# Nanobody substitutions against a plasmid stabilization system protein

The target is the plasmid stabilization system protein from Methanobacteriaceae: MINMELEFKHSALKQLKSYKKKNPIAYKIIREQLGEVVKNPEDIRYKKVKRYPKYKRARKGNYRICFKVVDNCIYIGRIENRSKAYN

The starting nanobody, numbered sequentially along its chain: DVQLVESGGGLVQAGGSLRLSCAASGFTFSGRSMYWGRQAPGKGREWVSGINHDGDDIAYASSVKGRFTISRDNAKNTLYLQMNNLKPEDTALYYCARRSFGDLGDIDELYWGQGTQVTVSS

All structures and binding outcomes here are computed predictions, and none has been measured.

## The binder loops and their target partners

Problem: Do S33K and L104Q together do anything to binding?

Solution: Yes, they are predicted to weaken it greatly. In the starting design, our first reference, binder Ser33 hydrogen-bonds to target Glu7, and binder Leu104 rests against target Leu34 and Gly35. Lysine may be too long despite its favorable charge, or glutamine too polar, but the mutant cannot be reliably placed on the target.

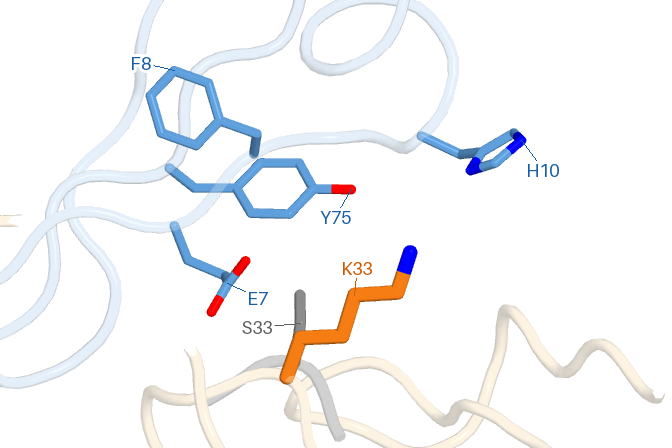
S33K near target Glu7, Phe8 and Tyr75, with the old side chain gray, the new one orange and target residues blue. Throughout, dashed lines are the polar contacts of just the one model drawn; the discussion ignores those that don't recur across predictions.

Problem: Would S33L with D57P hurt how the binder sticks?

Solution: Yes, it is predicted to hurt. In the reference, binder Ser33 hydrogen-bonds to target Glu7, and binder Asp57 to the backbone of target His10. The mutant's contacts are uncertain, but neither new side chain can form such bonds.

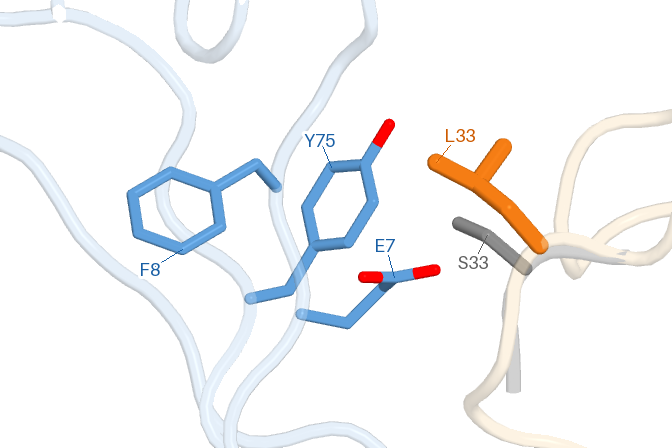
S33L beside target Glu7, Phe8 and Tyr75.

Problem: Does the G31M, H53W mutant bind less well than the reference?

Solution: Yes, less well, by prediction. Binder Gly31 makes a backbone hydrogen bond to target Asp71, while binder His53 lies against target Val70 and Tyr75. Both substitutions add bulk, so crowding is plausible, though no dependable structure shows it.

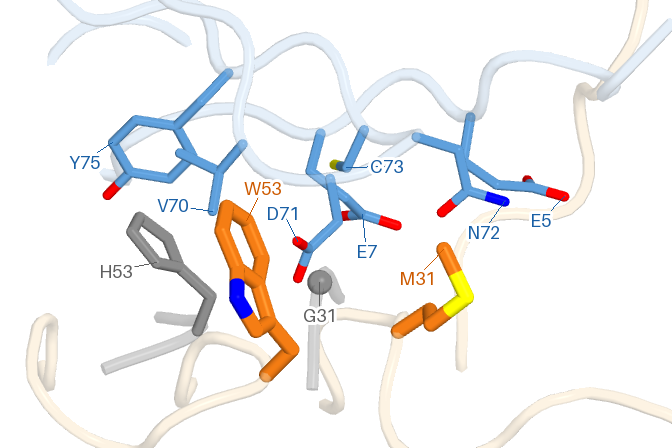
H53W and G31M near target Val70, Asp71 and Tyr75.

Problem: What is the predicted consequence of H53Q with D106E?

Solution: Decline, and a steep one. Glutamine removes the binder ring that meets target Val70 and Tyr75. Glutamate keeps the charge of binder Asp106 but may alter the geometry of its salt bridge to target Lys20. With the complex unresolved, either could be responsible.

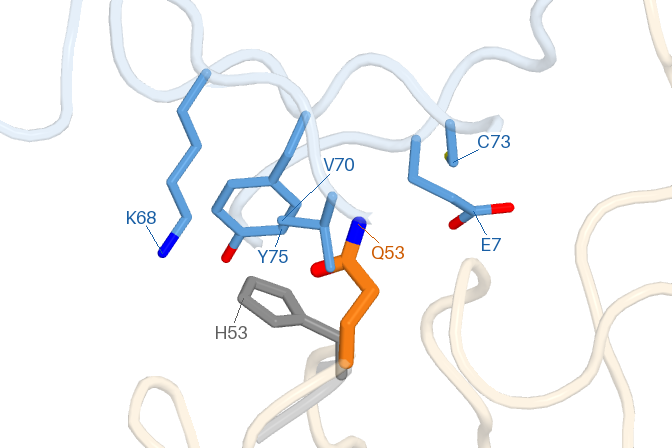
H53Q beside target Val70 and Tyr75.

Problem: Does D57T with L104T damage binding?

Solution: It does; predicted binding suffers. Threonine may not reproduce binder Asp57's bond to the target His10 backbone, and it offers target Leu34 less nonpolar surface than binder Leu104 does. Where the threonines actually sit is unclear.

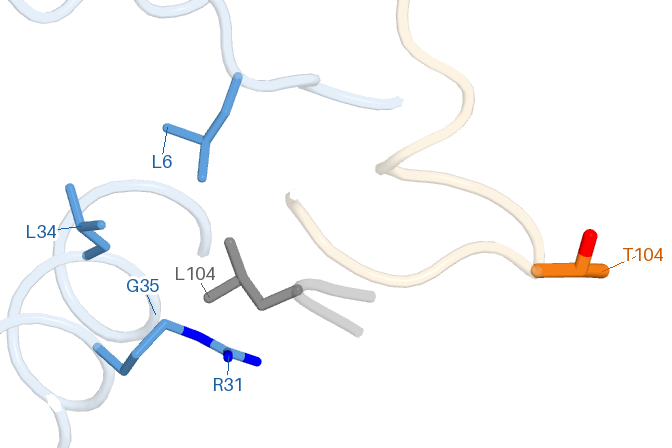
L104T laid onto the reference pose, near target Leu6, Arg31 and Leu34.

Problem: Would the G31Y, Y35F mutant bind more weakly than the reference, or more strongly?

Solution: Much more weakly, the prediction says. A large ring replaces the binder glycine beside target Asp71, while binder Tyr35, which only grazes target Glu7 and Leu13, loses its hydroxyl. Crowding at position 31 is one possibility, but no trustworthy arrangement emerges.

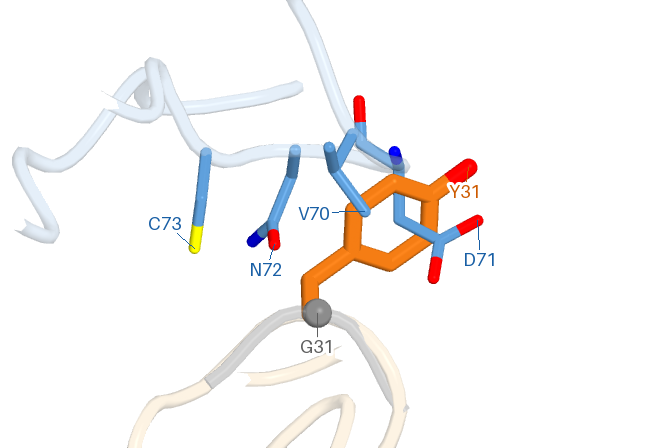
G31Y laid onto the reference pose, near target Val70, Asp71 and Cys73.

Problem: Do R99K and F101W change binding at all?

Solution: Yes, they are expected to weaken it. Binder Arg99 contacts target Phe8 and Leu13, and binder Phe101 contacts target Leu6 and Phe8. The substitutions preserve charge and aromatic character, suggesting that shape matters on this hydrophobic patch, although the mutant's fit is unknown.

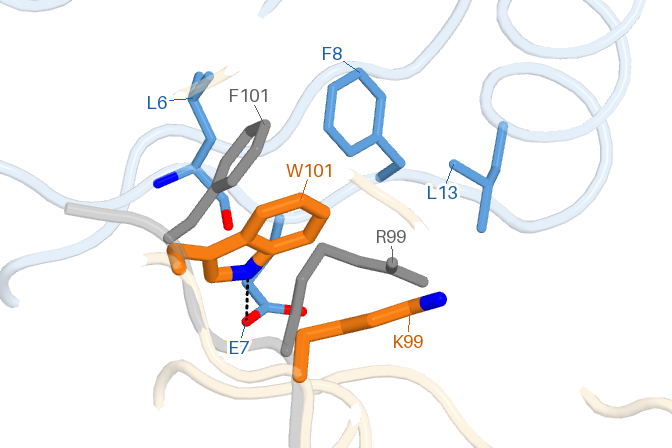
F101W and R99K near target Leu6, Phe8 and Leu13.

Problem: Would D57I with R98H hurt the binder's hold?

Solution: Yes, it is modelled as harmful. Isoleucine cannot supply binder Asp57's hydrogen bond to target His10. Histidine, usually uncharged, is unlikely to replace binder Arg98's salt bridge to target Glu5. Both explanations rest on chemistry, since the mutant has no clear placement.

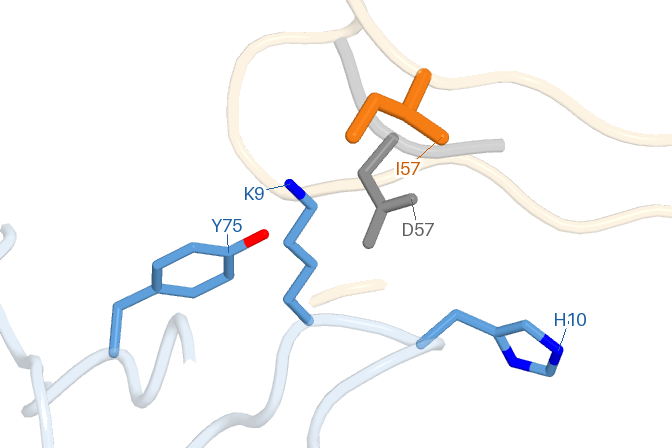
D57I near target Lys9, His10 and Tyr75.

## Around target Glu7, Lys20 and Asp71

Problem: Does the S33T, G105S mutant bind less well than the reference?

Solution: No, it is predicted to bind better, and it becomes the reference. Binder Thr33 keeps the hydrogen bond to target Glu7 and adds packing and a backbone hydrogen bond there. Binder Gly105 only brushes target Arg31, whereas Ser105 makes a backbone hydrogen bond with target Lys20.

Elsewhere, binder Phe101 gains contact with target Glu7 and Leu13, and binder Asp103 gains a backbone hydrogen bond with target Arg31. Some packing against target Glu5 and His10 is lost. Threonine plausibly helps by keeping a hydroxyl while adding a methyl group, but neither substitution is tested alone.

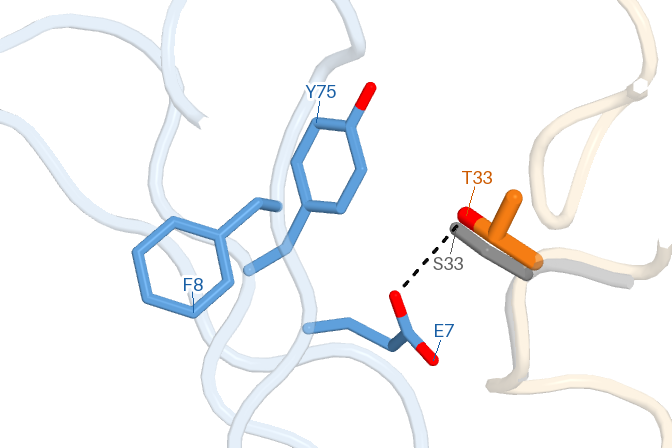
S33T beside target Glu7, Phe8 and Tyr75.

Problem: What verdict describes the predicted effect of S30H with G31R?

Solution: Decline, by a wide margin. Binder Ser30 hydrogen-bonds to target Asp71, and binder Gly31 lightly touches the same loop. The mutant's position is uncertain, but the added bulk may outweigh any attraction between arginine and that aspartate.

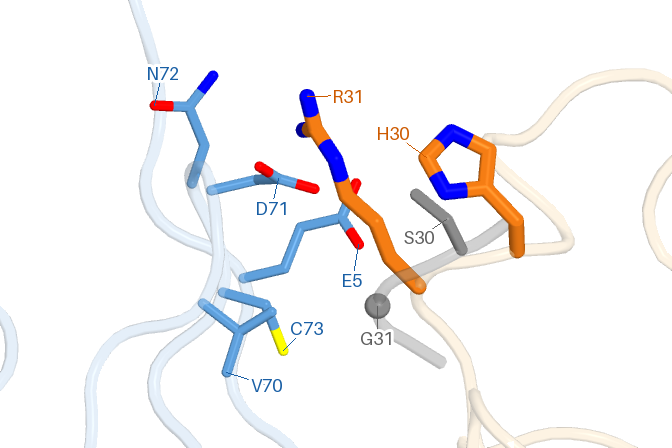
G31R and S30H near target Val70, Asp71 and Asn72.

Problem: Does G31H with H53Y damage binding?

Solution: It does; computed binding suffers badly. Both substitutions enlarge binder residues near target Val70, and one replaces the histidine resting on target Tyr75. Space may be tight here, though the new contacts cannot be established.

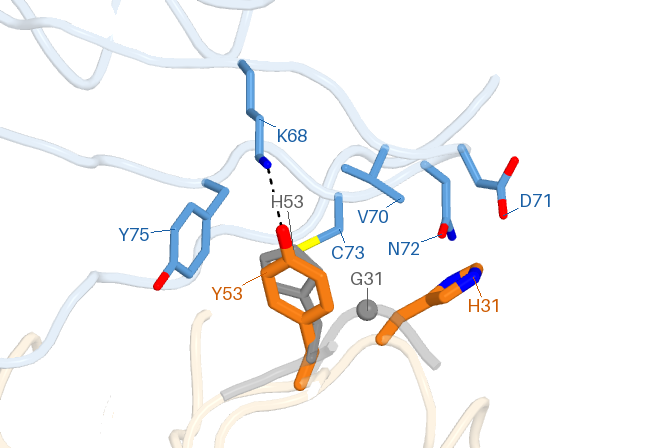
G31H and H53Y near target Val70, Asp71 and Tyr75.

Problem: Would H53W with D106Q make binding weaker or stronger?

Solution: Far weaker, according to the prediction. Binder Asp106 has only a glancing contact with target Lys20 in this reference, while binder His53 sits against target Val70 and Tyr75. Tryptophan may fit poorly, but without a reliable structure the lost charge cannot be dismissed.

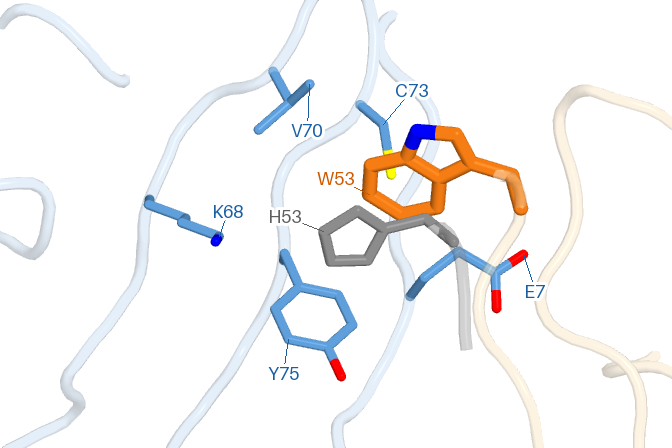
H53W beside target Lys68, Val70 and Tyr75.

Problem: Do T28Y and H53L have any effect on binding?

Solution: Yes, they sharply weaken predicted binding. Binder Thr28 touches target Asp71, and tyrosine may be too large there. Leucine lacks the flat, polar ring that binder His53 presents to target Tyr75. The modelled complex is too uncertain to distinguish these explanations.

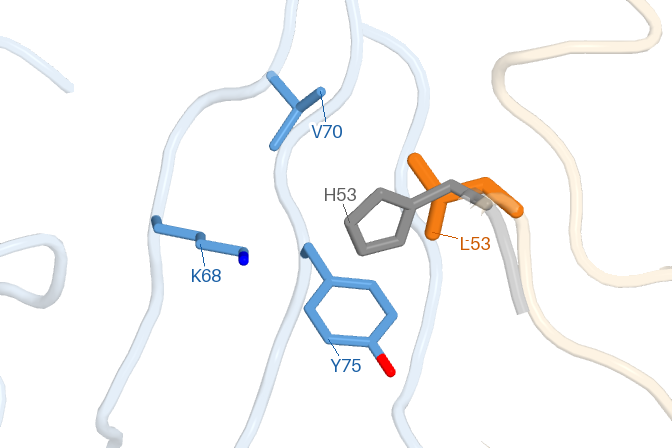
H53L beside target Lys68, Val70 and Tyr75.

## Around target Cys73 and the neighboring strands

Problem: Would R32P with T33S hurt how the binder sticks?

Solution: No, little effect is predicted, and the reference stays. Binder Pro32 keeps contact with target Cys73 but loses arginine's salt bridges to target Glu5 and Glu7. Binder Ser33 touches Glu7 without threonine's hydrogen bonds, and binder Phe101 loses some packing.

Other changes may compensate. Binder Tyr35 hydrogen-bonds to target Glu7, binder Trp47 and Ala59 regain contact with target His10, and binder Arg99 is no longer close to the like-charged target Lys17.

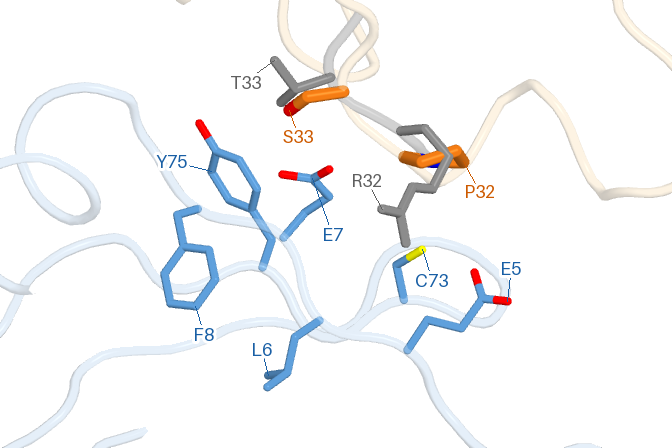
R32P and T33S near target Glu5, Glu7 and Cys73.

Problem: Does the G31P, L110W mutant bind less well than the reference?

Solution: No, its computed binding is better, and both substitutions carry forward. Binder Pro31 nestles against target Val70, Asp71 and Cys73, which glycine only skims. Binder Ala59 regains target His10, while binder Thr28 loses target Asp71 and binder Asp108 loses its salt bridge to target Lys17.

Proline's compact ring may fill a space that larger side chains overfill. Binder position 110 has no consistent target contact before or after, so contacts do not explain any contribution it makes.

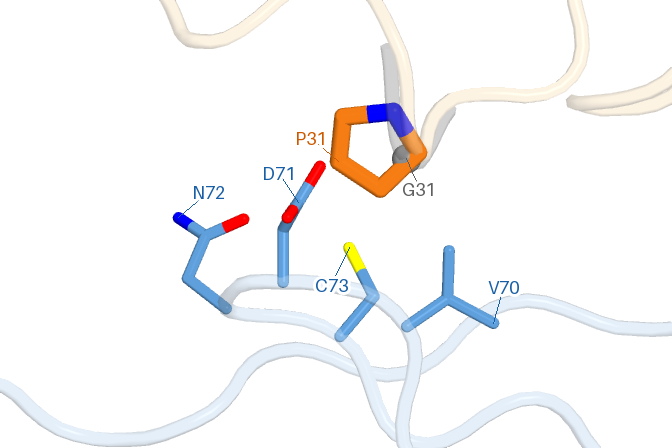
G31P beside target Val70, Asp71 and Cys73.

Problem: What is predicted for binding after P31G with D103L?

Solution: Decline, and a large one. Binder Gly31 recovers its backbone hydrogen bond to target Asp71 but gives up proline's packing. Binder Leu103 keeps a backbone hydrogen bond to target Arg31 and meets target Leu6 and Leu34, but forfeits aspartate's salt bridge to that arginine. Nearby, binder Phe101 trades target Glu7 and Leu13 for Leu16, and binder Leu104 loses target Leu6. The losses appear to outweigh the gains, though neither substitution can be singled out.

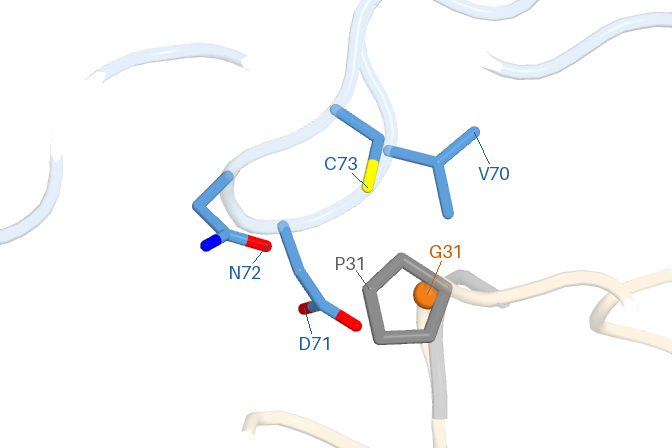
P31G beside target Val70, Asp71 and Cys73.

Problem: Does R32I with N52I damage binding?

Solution: It does; predicted binding suffers severely. Isoleucine side chains can form neither binder Arg32's salt bridges to target Glu5 and Glu7 nor binder Asn52's hydrogen bond to target Tyr75. The R32P mutant tolerates losing those bridges, so the cause may be the loss of Asn52 or isoleucine's branched shape. No convincing structure settles it.

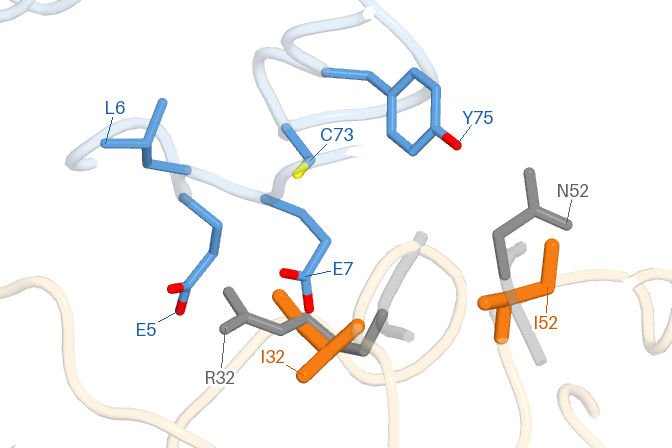
R32I and N52I near target Glu5, Glu7 and Tyr75.

## The whole interface

The best design carries G31P, S33T, G105S and L110W. It is predicted to bind far better than the starting nanobody, with moderate confidence in its modelled interface.

Its sequence is: DVQLVESGGGLVQAGGSLRLSCAASGFTFSPRTMYWGRQAPGKGREWVSGINHDGDDIAYASSVKGRFTISRDNAKNTLYLQMNNLKPEDTALYYCARRSFGDLSDIDEWYWGQGTQVTVSS

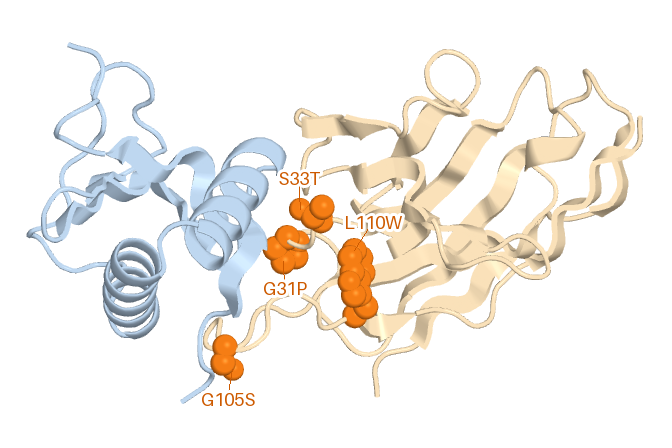
The final complex, with the target pale blue, the binder pale orange and side chains that differ from the start as orange spheres.

Along the target's strands and Asp71 loop, the predictions favor compact binder residues: Ser30 bonding to Asp71, Pro31 fitting against Val70 and Cys73, and Thr33 bonding to Glu7. They also favor keeping binder Asn52 and His53 against target Tyr75, binder Asp57 at the target His10 backbone, and positively charged binder Arg98 opposite target Glu5. Binder Arg32 forms salt bridges but appears replaceable in at least one setting.

Toward the helices, they favor hydrophobic binder residues Phe101, Leu104 and Ile107 covering target Leu6, Phe8, Leu13, Leu16 and Leu34. Beside these, acidic binder Asp103 pairs with target Arg31, and small binder Ser105 bonds to target Lys20.

The predictions argue against long or aromatic side chains at binder position 31, lysine or leucine at 33, polar replacements for Leu104, and replacing His53 or Asp57. Because every mutant carries paired substitutions, each single-position preference remains an inference.